Edits to a minibinder against the bacterial ribonuclease P protein component

The target is the protein component of bacterial ribonuclease P.

Target sequence: MKKLAKLSRSEDFATVRRRGTSWADRDIVLIASPRVDGNIELSSRCGFVVSRRVGNAVLRNRCKRRMRESAKSFNISNGHDIVFIARENLSRATFGRIQDSMSTLLLSAGLVVEKDIHEEN

Starting binder sequence: MSKIIKTETITIEGITFVIETFESGVIELSIKNKDGDLILKMILPSSDELEEGIKYALEMLKEN

A model of the two together, with the target as the first chain:
């Protein structure tokens, strides 16, 4: 299984948030741009942010981990930097709801290469 | 994905919103800058969320 590349530098997060295009549903905001380092042939990098409105650090870290685990299930196209931002109510969501949200946003943004995920609801 | 059955364009506070209704009932709300670049697309479960979606988009754009 391919390891999920991380977007970890704060400057890179800021650049994606400033330059990127956003897709949102009630649970998650996805912001995407071409890789800020210009290496569009490489795997897309993912970063995860959780709104302070979600709660304390324990709850926010749990949301971040669950989004990261969900992201590993998708075949994301190369060459992008992607930031997922958990909206207020995501801490109460099932893992399946997180997956459904991320799947919807990635598909809307044209970032899924092959469909490796069942569309069962 | 289901088919688009209706497309509306509205302008609020100088910002152009494109509202696409899908046969499933899902709404896609797209916001473009003055140069025509897509800034934000919101996926809403139904038209019931449209007013809130527009409000959120306007707030988001004002912050940046």
């Amino acid at each position: 299984m391919k390891k999920l590349a991380k977007l970890s530098r704060s400057e890179d997060f800021a650049t994606v948030r400033r330059r990127g295009t956003s897709w949102a549903d009630r649970d998650i905001v996805l912001i995407a741009s071409p890789r800020v380092d210009g290496n569009i042939e490489l795997s897309s990098r993912c970063g995860f942010v959780v709104s302070r409105r979600v709660g304390n650090a324990v709850l926010r870290n749990r949301c971040k981990r669950r989004m990261r685990e969900s992201a590993k299930s998708f075949n994301i196209s190369n060459g992008h930097d992607i930031v997922f931002i958990a909206r207020e109510n995501l801490s109460r969501a099932t893992f399946g709801r997180i997956q459904d949200s991320m799947s919807t946003l990635l598909l809307s943004a044209g970032l899924v290469v092959e469909k490796d995920i069942h569309e069962e609801n | 994905m289901s088919k688009i059955i209706k497309t509306e364009t509205i302008t609020i506070e100088g910002i152009t919103f494109v509202i696409e209704t899908f046969e499933s009932g899902v709404i896609e709300l797209s916001i473009k800058n003055k140069d025509g670049d897509l800034i934000l697309k919101m996926i809403l479960p139904s038209s019931d969320e449209l007013e809130e979606g527009i409000k959120y988009a306007l707030e988001m754009l004002k912050e940046n």

Every structure and binding effect described here is predicted by computation rather than measured.

The first mutant has tyrosine in place of Leu38, a binder loop residue that rests against target Thr21 and hydrogen-bonds to it through the backbone. Relative to the starting design, it probably binds far worse. No reliable bound arrangement emerges, perhaps because the aromatic ring is too bulky here, and the starting design remains the running best.

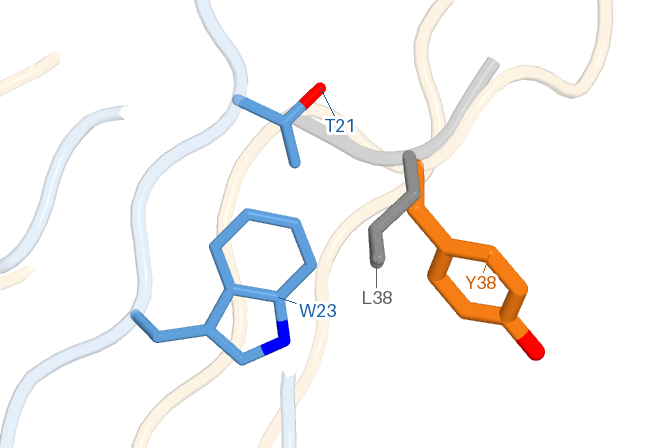
Tyrosine (orange) in place of binder Leu38 (gray), with target Thr21 and Trp23 (blue). These views use one predicted model apiece and draw its polar contacts as dashes; some don't hold up in repeat predictions, and the text doesn't count them.

Tyrosine is next put in place of Met42, which lies on the binder's fourth strand and contacts target Ala24. In the prediction, this edit appears to boost binding. The ring lies against target Ala24 and Asp25, and the tyrosine hydrogen-bonds to target Arg87. A broad ring with a polar tip probably suits this partly charged surface better than methionine does. Tyr42 is carried forward.

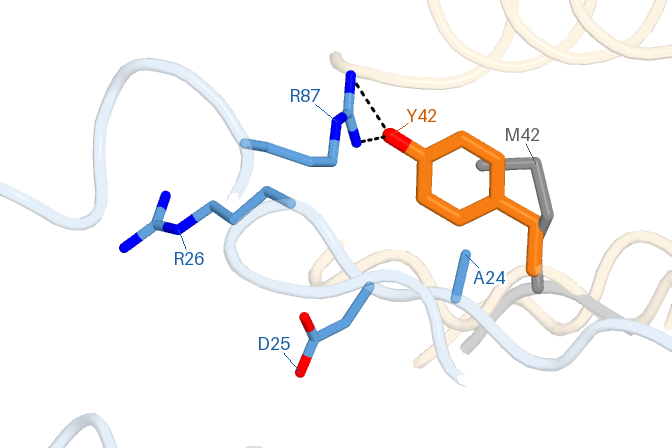
Tyrosine in place of binder Met42, with target Ala24, Asp25, Arg26 and Arg87.

Glu63, in the binder's helix, makes no lasting contact with the target. When histidine takes its place, predicted binding weakens sharply. The complex can no longer be modelled with confidence, a loss the contacts do not explain.

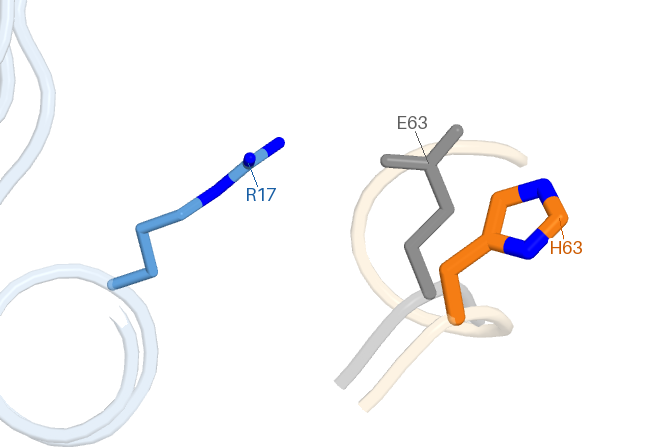
Histidine in place of binder Glu63, with target Arg17.

Another mutant has histidine in place of binder Leu38, which in the running best touches target Thr21 and Trp23. The edit is predicted to impair binding. Histidine reaches the same two residues, so the cost may come from setting a more polar side chain against the tryptophan.

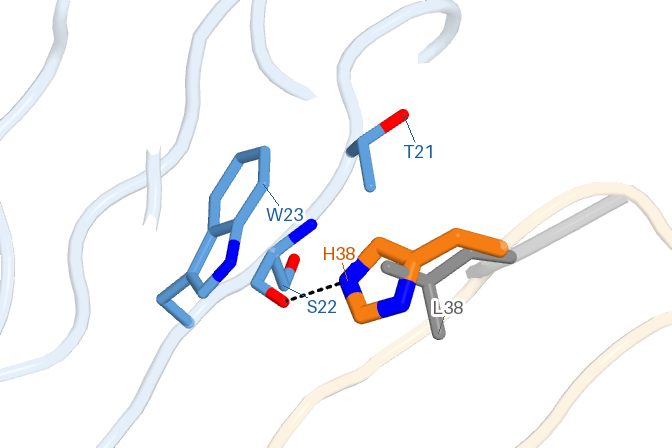
Histidine in place of binder Leu38, with target Thr21, Ser22 and Trp23.

Met60 of the binder's helix only grazes target Ser22 and Val29. Given valine in its place, binding is expected to improve. Valine has no persistent target contact at this stage, so the benefit may be indirect, with a compact hydrophobic side chain letting the helix sit more easily beside the target. Val60 joins Tyr42 in the running best.

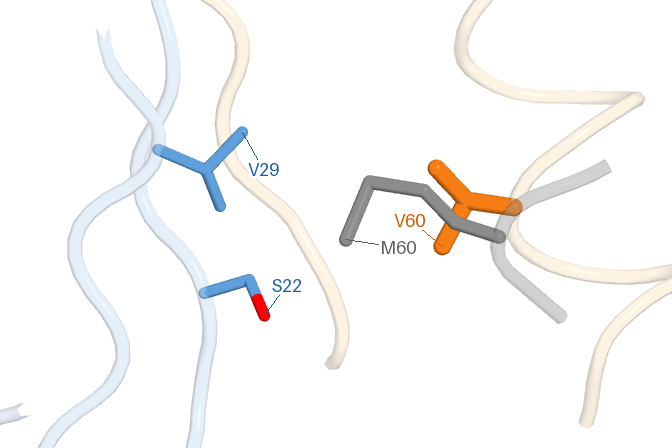
Valine in place of binder Met60, with target Ser22 and Val29.

Glutamate is introduced in place of Ser47, a binder loop residue with no stable target contact. The computed outcome is a steep decline in binding. The mutant finds no well-defined position on the target. Added charge or altered loop geometry could be responsible, but the contacts offer no evidence for either.

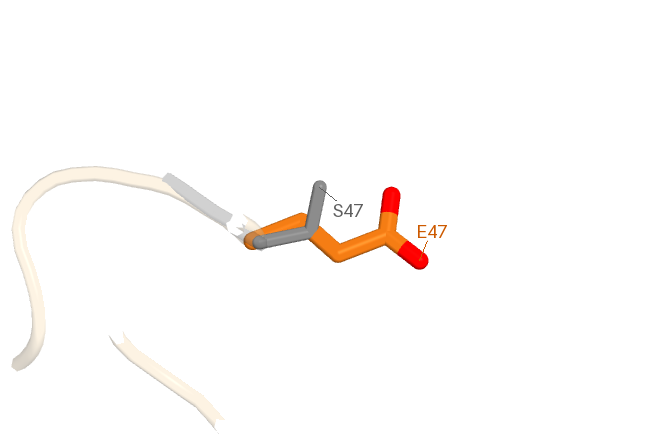
Glutamate in place of binder Ser47.

Lys41, on the binder's fourth strand, forms backbone hydrogen bonds with target Ser22 and Ala24, as paired strands do, and lies against target Trp23. Relative to the running best, a mutant with arginine in its place probably binds far worse. Its placement on the target is uncertain. Since the positive charge is conserved, the broad guanidinium group may simply fit less well beside the tryptophan.

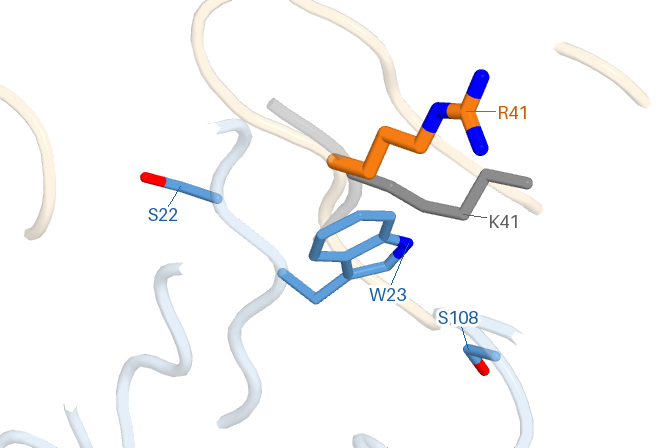
Arginine in place of binder Lys41, with target Ser22, Trp23 and Ser108.

One mutant combines two binder edits: aspartate in place of Glu28, a third-strand residue that brushes target Ser108, and alanine in place of Tyr56, a helix residue that leans on target Arg87. In the prediction, the pair appears to boost binding greatly. Asp28 has no sustained target contact and Ala56 only just reaches Arg87, but binder Leu40 now meets target Trp23 and binder Val60 meets target Val29. Removing the large ring may let the binder settle closer, although neither edit is tested alone and neither can take the credit. Both are carried forward.

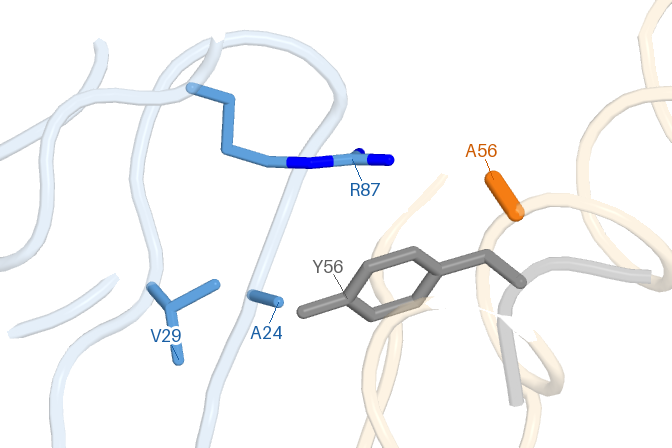
Alanine in place of binder Tyr56, with target Ala24, Val29 and Arg87.

Ile39, on the binder's fourth strand, pairs through its backbone with target Ser22. When leucine takes its place, modelled binding weakens. The backbone bond survives, but neighbouring binder Leu38 loses contact with target Trp23. Beta-branched isoleucine favors an extended strand and may help hold that neighbour in position.

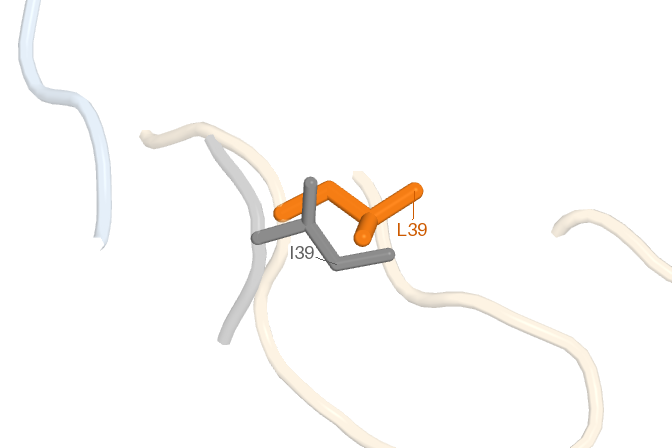
Leucine in place of binder Ile39.

Arginine in place of binder Lys41 is now tested with Asp28 and Ala56 present, where the lysine still pairs with target Ser22 and Ala24 and touches Trp23. The edit is predicted to impair binding severely. Arginine keeps all of these contacts, so they do not account for the loss, which may reflect a finer difference in side-chain fit.

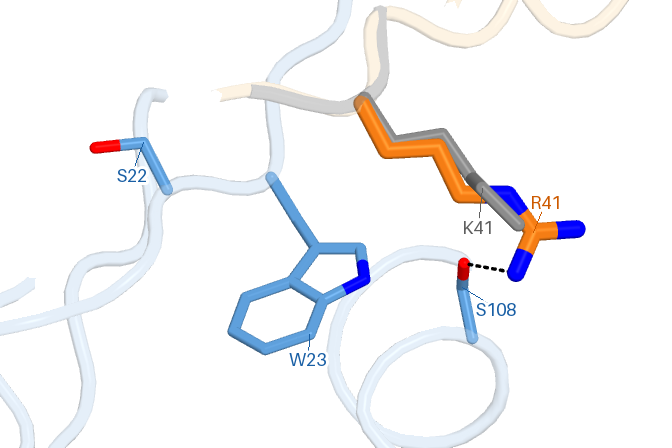
Arginine in place of binder Lys41, with target Ser22, Trp23 and Ser108.

Thr16 sits on the binder's second strand, without any regular target contact. Given proline in its place, binding is expected to be much diminished. Proline does not engage the target either, yet the binder docks differently. Lacking an amide hydrogen, it probably disturbs the sheet that supports the binding strand.

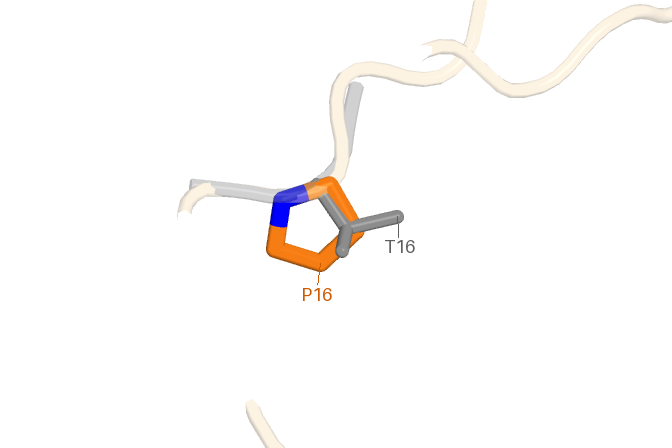
Proline in place of binder Thr16.

Glutamine is introduced in place of binder Val60, which now rests against target Val29. The computed outcome is a large decline in binding. No dependable complex is obtained, plausibly because a longer side chain with a polar amide is a poor partner for the target's nonpolar valine.

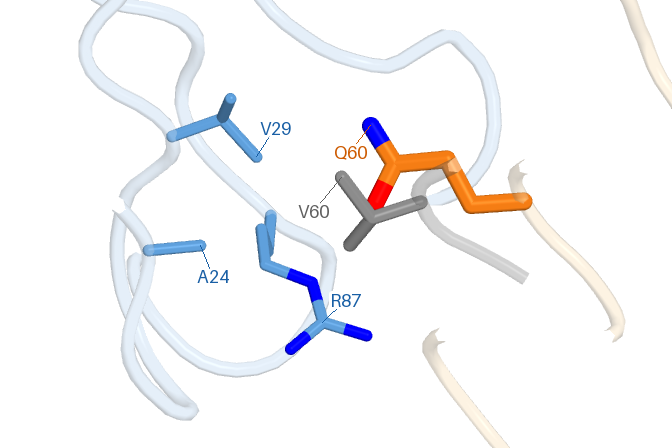
Glutamine in place of binder Val60, with target Ala24, Val29 and Arg87.

Leu40, on the binder's fourth strand, lies against target Ser22 and Trp23. Relative to the running best, a mutant with valine in its place probably binds far worse. The model settles on no convincing arrangement. Valine suits strands well, but it is shorter than leucine and may fail to reach across the interface.

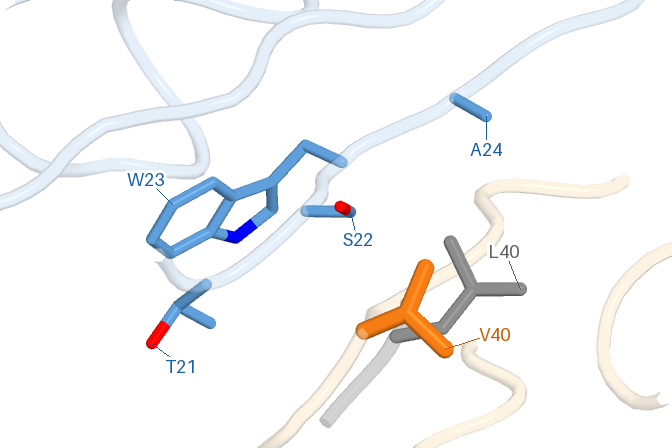
Valine in place of binder Leu40, with target Thr21, Ser22, Trp23 and Ala24.

Methionine in place of binder Val60, the partner of target Val29, restores the starting residue. In the prediction, this edit appears to compromise binding. Methionine contacts target Ala24 and Arg87 instead, while binder Leu40 parts from target Trp23. The longer side chain may prop the surfaces apart, so that its new contacts come at the expense of fit elsewhere.

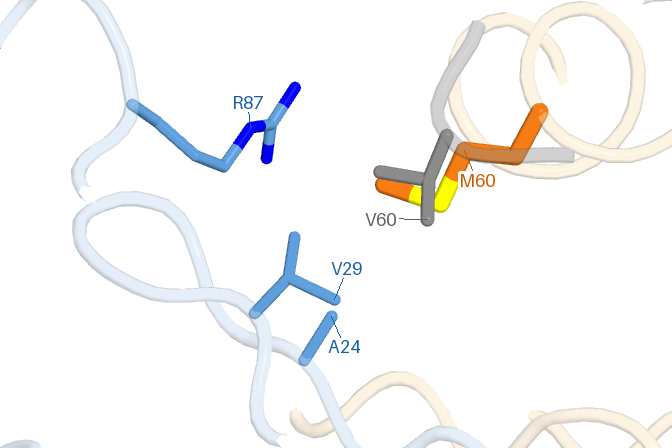
Methionine in place of binder Val60, with target Ala24, Val29 and Arg87.

Binder Leu38 continues to touch target Thr21 and Trp23 in the running best. When asparagine takes its place, predicted binding weakens. Asparagine only skims Thr21 and no longer meets Trp23, although binder Val60 gains contact with target Ala24. Together with the tyrosine and histidine mutants, this suggests that the site prefers a nonpolar, aliphatic side chain.

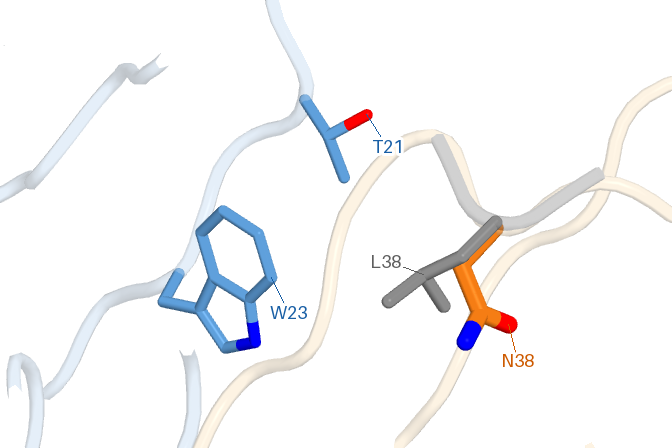
Asparagine in place of binder Leu38, with target Thr21 and Trp23.

Another mutant has glutamate in place of binder Tyr42, which covers target Ala24 and Asp25 and hydrogen-bonds to the Asp25 backbone and to target Arg87. The edit is predicted to impair binding heavily. No trustworthy binding mode remains. Although glutamate could in principle pair with Arg87, it lacks the nonpolar surface of tyrosine or methionine and may be repelled by Asp25.

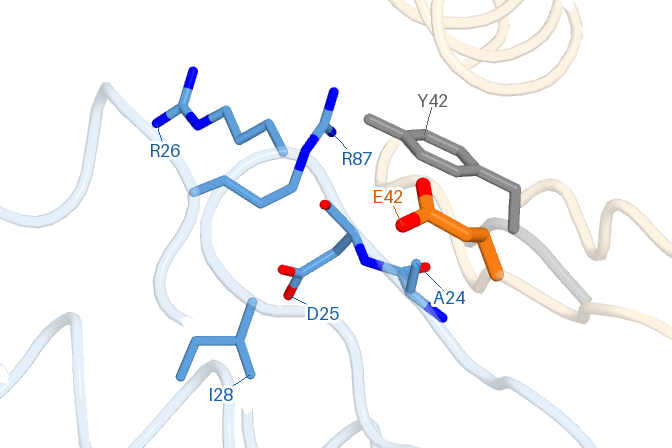
Glutamate in place of binder Tyr42, with target Ala24, Asp25, Arg26, Ile28 and Arg87.

Binder Lys41 links to the backbone of target Ser22 and Ala24 and rests on Trp23. Given threonine in its place, binding is expected to be greatly diminished. The binder cannot be placed with any certainty. Threonine may be too short to cover the tryptophan, and the arginine mutants suggest that length and charge are not enough without lysine's slender shape.

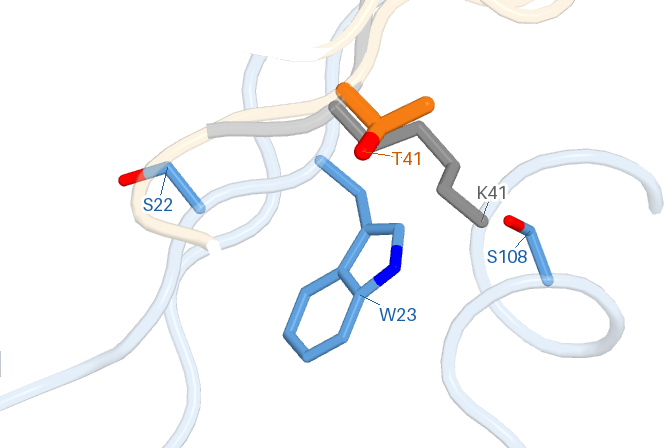
Threonine in place of binder Lys41, with target Ser22, Trp23 and Ser108.

The best design overall carries aspartate in place of Glu28, tyrosine in place of Met42, alanine in place of Tyr56 and valine in place of Met60. It is predicted to bind far better than the starting design, and its interface is modelled with confidence.

Final binder sequence: MSKIIKTETITIEGITFVIETFESGVIDLSIKNKDGDLILKYILPSSDELEEGIKAALEVLKEN

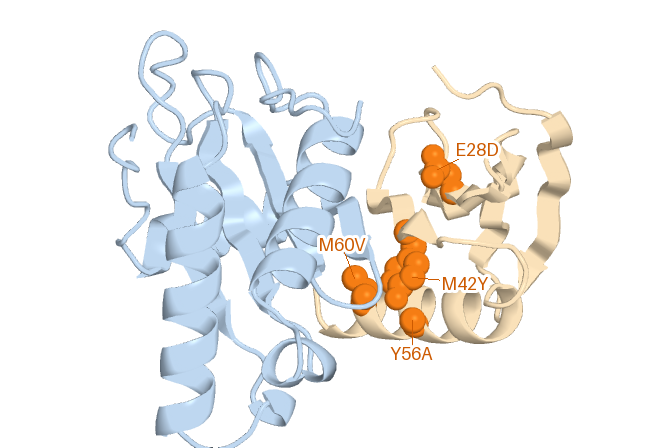
The whole final complex, with the target in pale blue, the binder in pale orange and the side chains that differ from the start as orange spheres.

The predictions favor a binder that pairs a strand with the target's own, through backbone hydrogen bonds from binder Ile39, Lys41 and Ile43 to target Ser22 and Ala24. Around target Trp23, they favor leucine at binder positions 38 and 40 and lysine at 41, with beta-branched isoleucine at 39 as a likely support. Binder position 42 does best with tyrosine, which offers a ring to target Ala24 and Asp25 and hydrogen bonds to Asp25 and Arg87. Binder Ile43 also touches target Thr104, and binder Asn64 hydrogen-bonds to target Arg17 and contacts target Ile31, though neither position is varied.

On the binder's helix, the predictions favor a compact hydrophobic residue at 60, facing target Val29, and alanine at 56, the latter tested only together with aspartate at strand position 28. They disfavor aromatic or polar residues at binder position 38, leucine at 39, a shorter side chain at 40, arginine or threonine at 41, glutamate at 42, and long or polar side chains at 60. Away from the direct contacts, they also argue against proline in the binder's second strand, glutamate at 47 and histidine at 63.